Researcher: The target is an HTH LytTR-type domain-containing protein from Bacillota, possibly just one domain of it: MLLAQERIDATKQVTNQAFVFSIGSQTFTFDINDIYFVEASKLPHRLSLCTKDGQYEFYGRISELEKKYPMLTRISRACLVNIFNVKEIDFKKRSLYFDSELARNFTLGKAQKIKEKLKESTV

The starting design is a 67-residue minibinder: SSAADILRDVSPEDKERLLRFLKRNPRRFRRSMPPVDSVEELERLSAAQLRQLIEAFDPAEEAAEAQ

Here is the predicted structure of the unmutated complex.
């Protein structure tokens, strides 16, 4: 049990990746481990990024980010999450909680993908 | 995964939503599904049939919620 936890921590360090986006000519960089989720904004072609330190908006496509950032998990047509920052999952309500007041819902067809992603982290 | 595994964490409310979706789309499923008139009959579908149903259900529900 303790050996499995050490392995997970070392694997996370090896897979660390920067999340990068641009607004105009400026480039912003975040440690992907600080990301909660990215989702489609109300405005067309706009995405909203939620991090441990704040919220940011930029132009992008969820499908392209999903391909570029395999650590992020697609939970609906409009939302990618960092499953490893989720503190609690309610599979009956289909809710992922990052804290008691920060949650996002996954679609029914994504439940198995979420379970599979969590299995990869518990070797 | 088996049909039981797919449905194990599916709420009773979502099972009813799946059943309603299946019954409202008979032409879409006519050749791949037997008639299904209850949740109990839904639960007897194969894993392949359930995956097909759920894969169709997700985008239909997301489209309805976007309105």
């Amino acid at each position: 049990m303790l050996l499995a936890q050490e392995r997970i921590d070392a694997t996370k360090q090896v897979t660390n990746q920067a999340f990068v986006f641009s607004i105009g000519s400026q480039t912003f960089t975040f440690d992907i481990n600080d990301i909660y989720f990215v989702e489609a904004s109300k405005l067309p072609h706009r995405l909203s990024l939620c991090t441990k330190d704040g919220q940011y908006e930029f132009y992008g496509r969820i499908s392209e980010l999903e391909k570029k950032y395999p650590m992020l998990t697609r939970i609906s047509r409009a939302c990618l999450v960092n499953i490893f920052n989720v503190k609690e999952i309610d599979f009956k309500k289909r809710s992922l909680y990052f804290d008691s007041e920060l949650a996002r819902n996954f679609t029914l067809g994504k439940a198995q993908k979420i379970k599979e992603k969590l299995k990869e982290s518990t070797v | 995964s088996s049909a039981a595994d797919i449905l194990r964490d599916v709420s009773p409310e979502d099972k009813e939503r799946l059943l309603r979706f299946l019954k409202r789309n008979p032409r879409r499923f006519r050749r791949s599904m037997p008639p299904v008139d209850s949740v109990e009959e839904l639960e007897r579908l194969s894993a392949a049939q359930l995956r097909q149903l759920i894969e169709a259900f997700d985008p239909a529900e997301e489209a309805a919620e976007a309105q």

Where do they meet?

Modeller: Every structure and binding effect here is a computed prediction rather than a measurement. The binder's V10, L18, I54 and F57 gather around the target's L108. The binder's D9 and D14 form salt bridges with target K115 and R94, respectively. From binder helix 5, D58 reaches the target's T107 to G109 stretch, and E62 reaches target R77.

Researcher: What's the binding outcome of D9->E + D14->E?

Modeller: A large predicted reduction. In the parent, meaning the best design so far, D9 in helix 1 lies against target F91 and pairs with K115, while D14 in helix 2 pairs with target R94. The candidate cannot be placed reliably on the target. Both mutations keep the charge and add a methylene, so reach may matter at one or both positions.

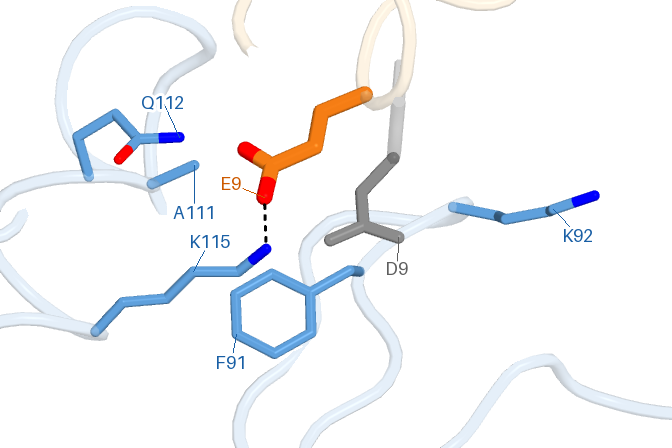
D9->E near target F91, K92 and K115, with the old side chain gray, the new one orange and target residues blue. Each close-up shows one of several predicted models, with close polar atoms joined by dashes; a bond that most other predictions lack is treated as absent in the text.

Researcher: Is the D14->N + D58->E candidate predicted to be the better binder?

Modeller: No, far worse, and its placement is uncertain. The parent's D58 hydrogen-bonds to target T107 and the backbone of L108 and G109. Glutamate may be too long for that arrangement, while asparagine at 14 removes the charge facing target R94. Either change could be responsible.

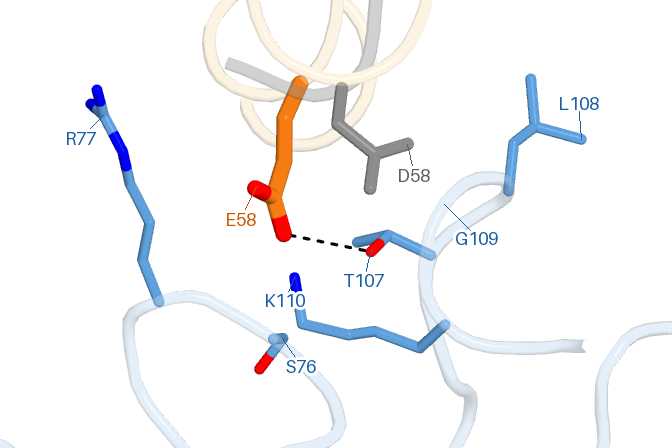
D58->E beside target T107, L108, G109 and K110.

Researcher: Would F57->Y help or hurt the interaction with the target?

Modeller: It is predicted to hurt badly. Both rings rest against target L108 from helix 5, so the contacts don't explain the loss. Possibly the added hydroxyl is hard to accommodate in these nonpolar surroundings.

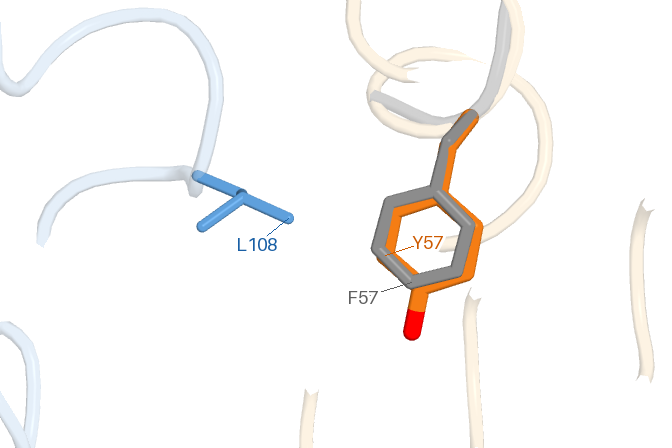
F57->Y beside target L108, with the parent overlaid on the candidate's pose.

Researcher: Does R8->E + E62->Q make the binder–target association less stable?

Modeller: Yes, the modelled association is less stable. Position 8 in helix 1 keeps its backbone hydrogen bond to target K92 and no longer puts a positive charge near K115. Like E62, Q62 bonds to the backbone of target R77 and lies against R77 and T107. The binder's D58 shifts its packing from target T107 to G109. Losing the negative charge near R77 might be costly, but this pair doesn't isolate it.

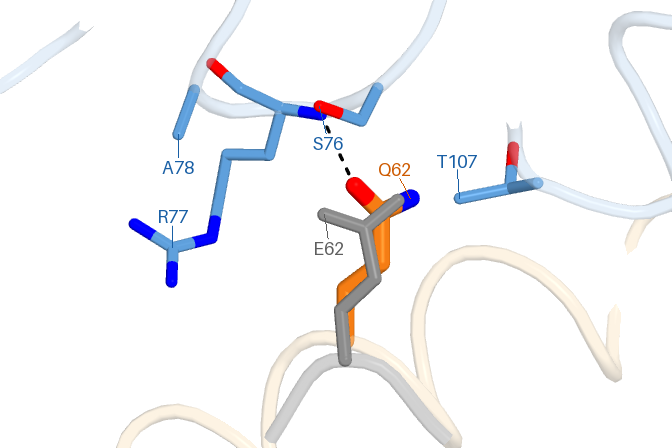
E62->Q with target S76, R77, A78 and T107.

Researcher: What does D9->N do to binding?

Modeller: It brings a large predicted reduction, and no dependable pose emerges. Asparagine is about the size of aspartate but neutral, so it cannot form the salt bridge to target K115. That suggests the charge matters, beyond simply filling the space beside target F91.

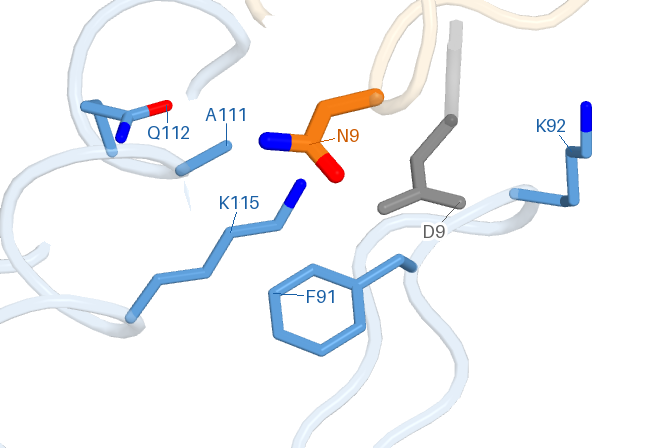
D9->N overlaid on the parent's pose, near target F91, K92 and K115.

Researcher: Is R20->A + P59->E expected to bind better than the parent?

Modeller: Yes, it is predicted better. Neither position 20 in helix 2 nor 59 in helix 5 holds a lasting contact with the target, before or after, but the binder's D58 now also packs against target L108. Replacing proline may make the helix next to D58 more regular, though the credit belongs to the pair. Both mutations are carried forward in the new parent.

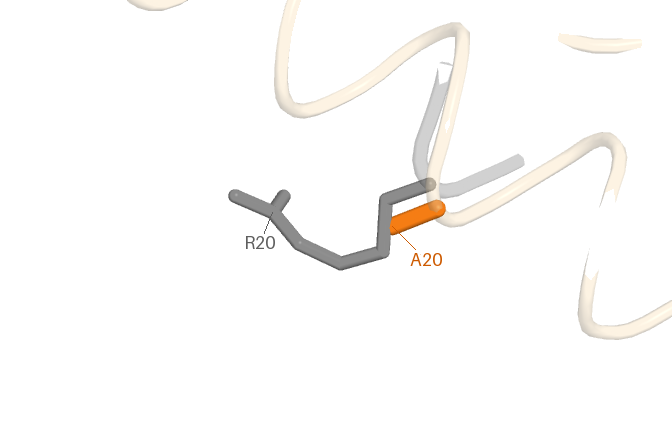
R20->A, with no target residue near enough to show.

Researcher: Would D58->K help or hurt?

Modeller: Hurt, severely, in the prediction, and the candidate has no reliable placement. Aspartate's short carboxylate suits the hydrogen-bond donors around target T107, L108 and G109. Lysine is long, positive and itself a donor, so it probably cannot replace those bonds.

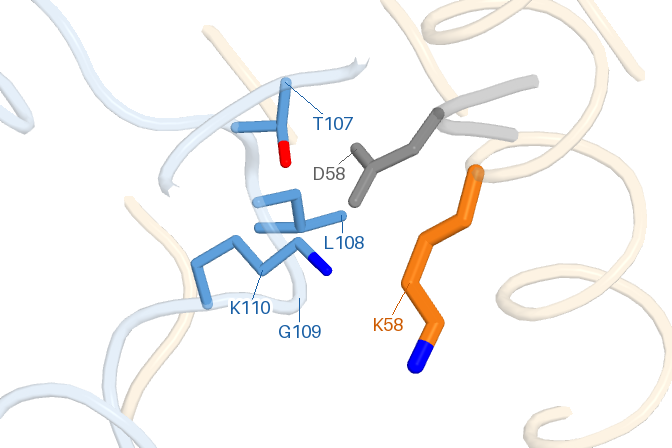
D58->K with target T107, L108, G109 and K110.

Researcher: Does D14->N on its own destabilize the association?

Modeller: Yes, it is computed to be less stable. The salt bridge to target R94 becomes a hydrogen bond, and N14 also bonds to the target backbone at F91 and K92 and touches R94 and L108. The pose shifts: binder E13 and R17 pick up target K92, while binder R8 loses its bond to that residue and D9 leaves target F91. Binder R17 also moves away from the like charge of target R94. Apparently these gains don't repay what is lost. The drop is smaller than with D14->N + D58->E, hinting that D58->E has its own cost, although the parents differ.

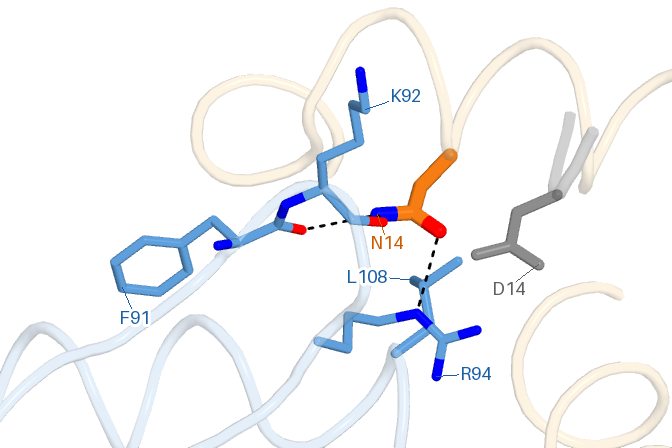
D14->N among target F91, K92, R94 and L108.

Researcher: What's the binding outcome of P35->A?

Modeller: No meaningful shift is predicted. This binder loop position has no persistent contact with the target as either residue, and proline's rigidity seems dispensable there. The parent keeps P35.

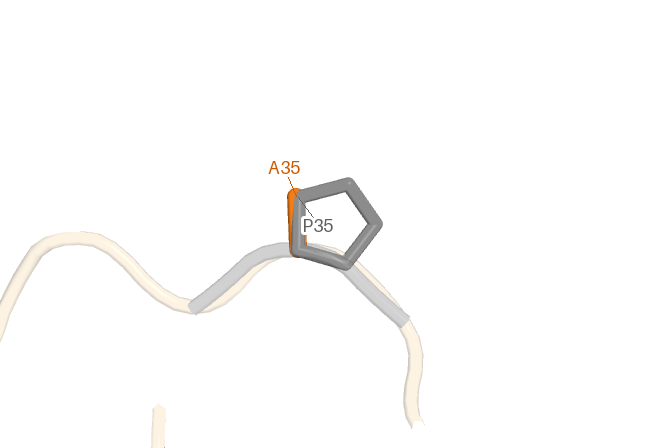
P35->A, with the parent overlaid on the candidate's pose and no target residue within drawing range.

Researcher: Is the E62->P candidate predicted to be the better binder?

Modeller: No, far worse. The hydrogen bond to target R77's backbone disappears, along with the packing against R77 and T107. The binder shifts, and its D58 leans on target G109 instead of L108. Proline lacks glutamate's reach and tends to disrupt helices, and both effects may contribute.

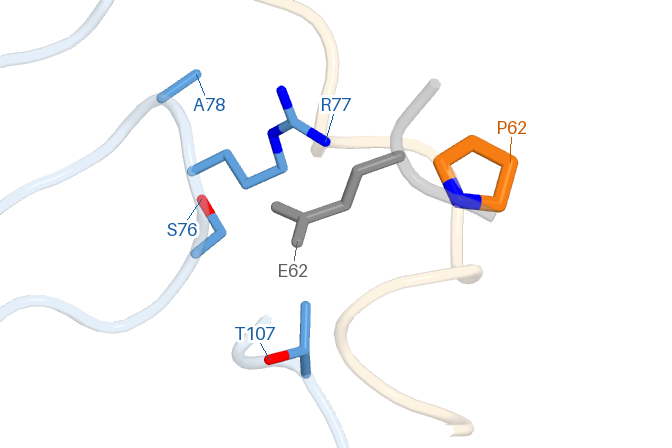
E62->P near target S76, R77, A78 and T107.

Researcher: Would A63->L help or hurt the interaction?

Modeller: Neither, really, by the prediction. Alanine at this helix 5 position only grazes target R77, and so does leucine. The extra nonpolar bulk seems to find nothing to bury against, and it isn't kept.

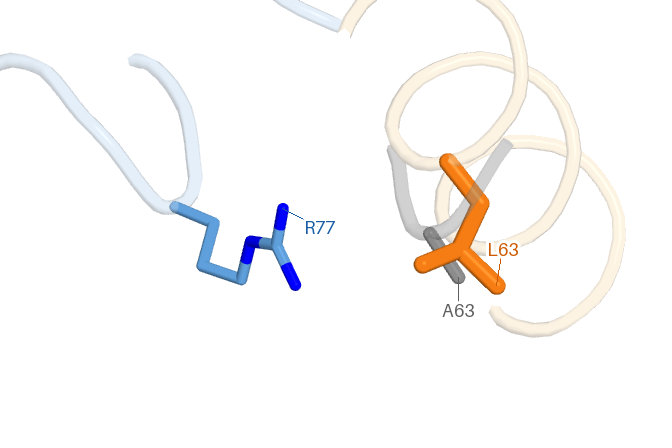
A63->L beside target R77.

Researcher: Does L18->W + D58->F make the association less stable?

Modeller: Yes, predicted stability falls. In the parent, both residues touch target L108. The candidate sits differently, with W18 against target Y59 and F58 against target H45, Y59, G60 and R61. Phenylalanine cannot make aspartate's hydrogen bonds, and tryptophan may crowd the original interface. The aromatic contacts in the other pose apparently don't compensate.

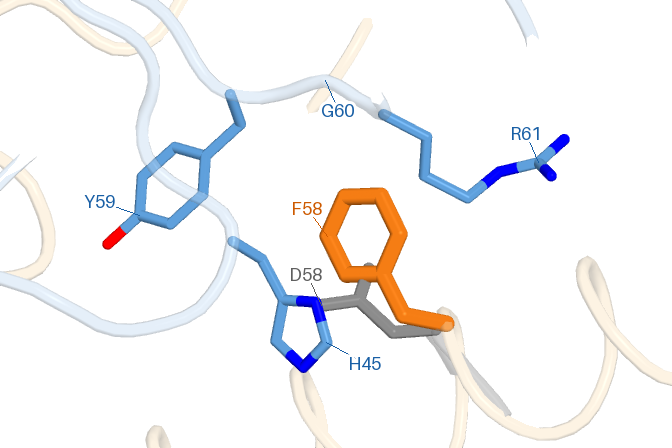
D58->F with target H45, Y59, G60 and R61, the parent overlaid on the candidate's pose.

Researcher: What happens to binding with D14->W?

Modeller: A large reduction is predicted, with no trustworthy pose. Tryptophan removes the charge that pairs with target R94, as asparagine does, and adds a bulky ring. That bulk may be why it fares worse than asparagine.

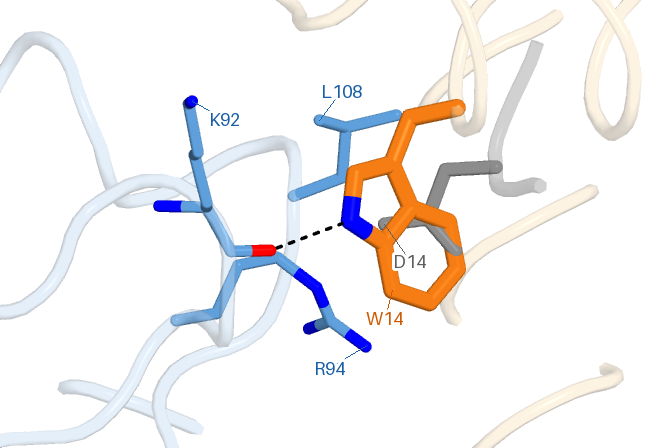
D14->W near target K92, R94 and L108.

Researcher: Is L18->M + A66->V predicted to improve on the parent?

Modeller: No, it is predicted worse. M18 in helix 2 still meets target L108, while V66 in helix 5 loses alanine's faint touch on target R77. Flexible methionine may fit less snugly than leucine, but these small contact changes don't identify the cause.

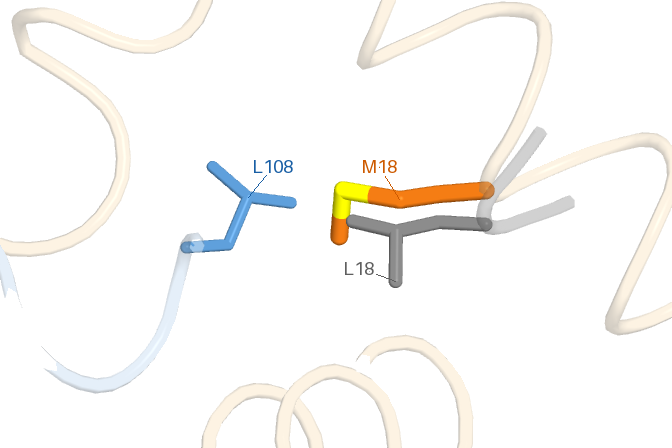
L18->M beside target L108.

Researcher: Would S1->P help or hurt?

Modeller: It is predicted to help. Serine at the binder's N-terminus has no lasting target contact, and proline just brushes target Q112. So light a touch hardly explains the gain, though a stiffer terminus might contribute. P1 joins A20 and E59 in the parent.

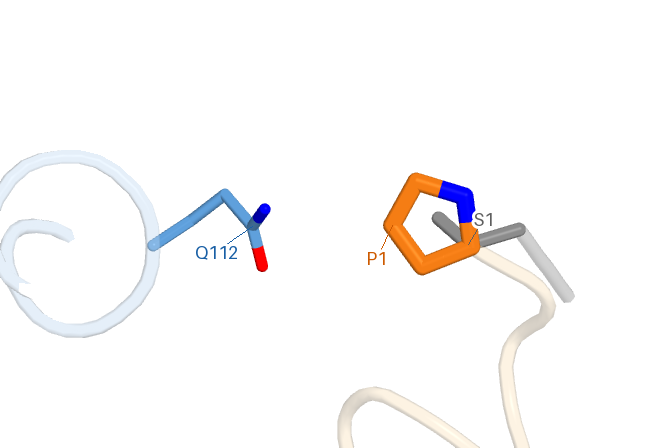
S1->P beside target Q112.

Researcher: Does P1->M + E62->I leave the complex less stable?

Modeller: Yes, far less stable in the prediction, and its pose is unresolved. Isoleucine's side chain cannot make E62's hydrogen bond to the backbone of target R77, which is a plausible cause. However, the candidate also gives up the favorable P1, so the loss can't be assigned to either mutation alone.

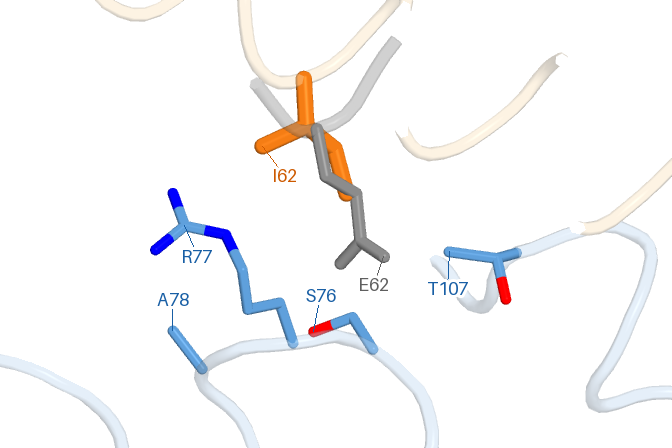
E62->I with target S76, R77, A78 and T107.

Researcher: What's the binding outcome of K23->R?

Modeller: No meaningful predicted change. The mutation keeps a positive charge on helix 2, and neither side chain engages the target steadily. The parent stays as it is.

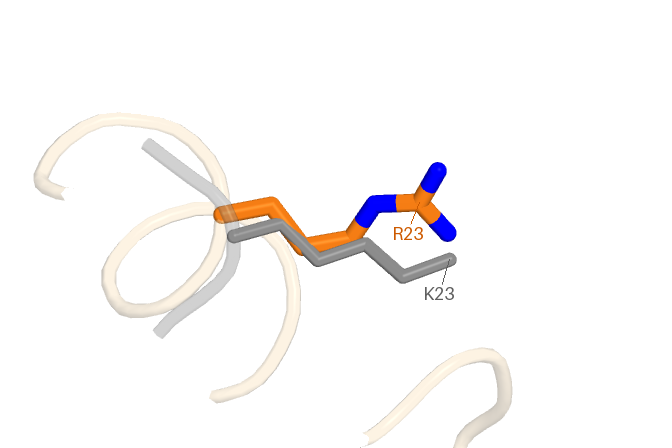
K23->R, with no target residue close enough to draw.

Researcher: Is the R8->E + R31->E candidate predicted to be the better binder?

Modeller: No, it is predicted comparable, so neither mutation is kept. Position 8 holds its bond to target K92, presumably because a backbone bond depends little on the side chain. Position 31 in helix 3 makes no sustained contact either way. This points toward E62->Q as the liability in R8->E + E62->Q, without proving it.

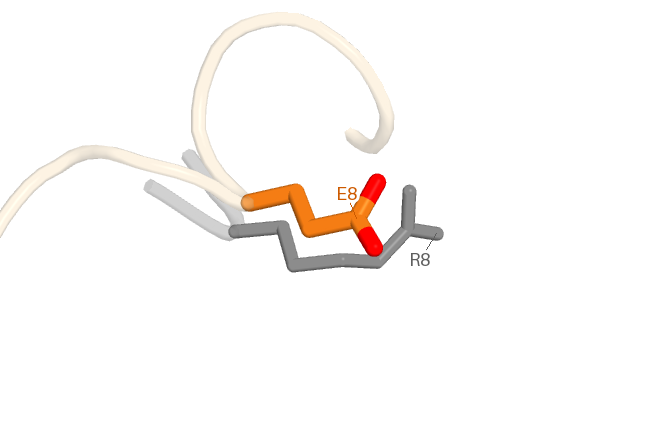
R8->E, with no target residue within drawing range.

Researcher: Would F57->S help or hurt the interaction?

Modeller: Neither, really: predicted binding is about the same, although serine gives up the contact with target L108. Perhaps binder V10, L18 and I54 cover that leucine well enough. Since the ring can go, the trouble with tyrosine more likely comes from what it adds. The parent keeps F57.

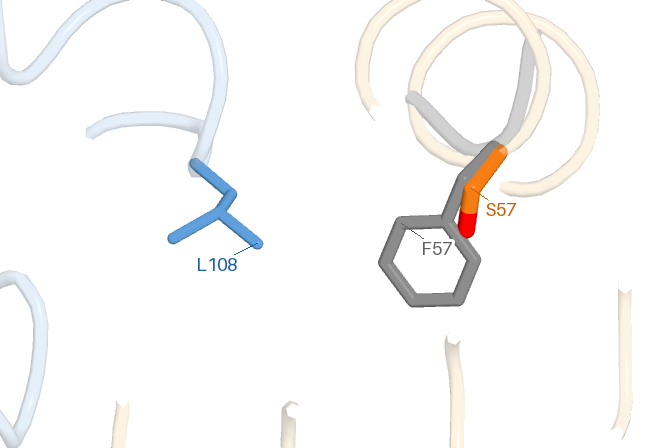
F57->S beside target L108.

Researcher: Which design comes out best overall?

Modeller: The one carrying S1->P + R20->A + P59->E: PSAADILRDVSPEDKERLLAFLKRNPRRFRRSMPPVDSVEELERLSAAQLRQLIEAFDEAEEAAEAQ

It is predicted to bind far better than the starting design, and its interface is modelled with confidence. None of the retained mutations makes a firm target contact, so they may act through the binder's own shape or flexibility.

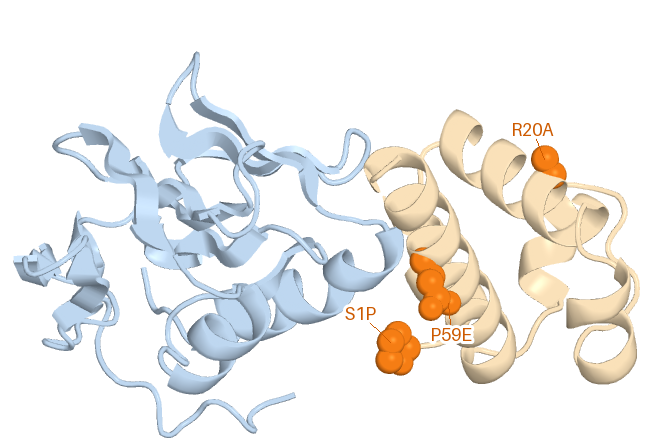
The whole final complex, with the target pale blue, the binder pale orange and side chains that differ from the start as orange spheres.

Researcher: What does this target want from a binder?

Modeller: The predictions favor well-placed acidic side chains around a nonpolar patch. That means aspartate at binder position 9 for target K115 and F91, at 14 for target R94, and at 58 for target T107 and the backbone of L108 and G109. Glutamate at 62 suits the target's loop at R77. Every candidate that alters any of these positions is predicted to bind worse, though several carry a second mutation.

Around target L108, the favored design keeps the aliphatic V10, L18 and I54, although V10 and I54 are never varied. Binder position 57 accepts phenylalanine or serine. Outside the main contacts, the predictions favor proline at 1, and A20 together with E59.

They argue against neutralizing the binder's D9 or D14, lengthening both at once, or placing tryptophan at 14, tyrosine at 57, lysine at 58 or proline at 62. They also disfavor large aromatics at 18 and 58 together, which find new contacts at the expense of the original pose.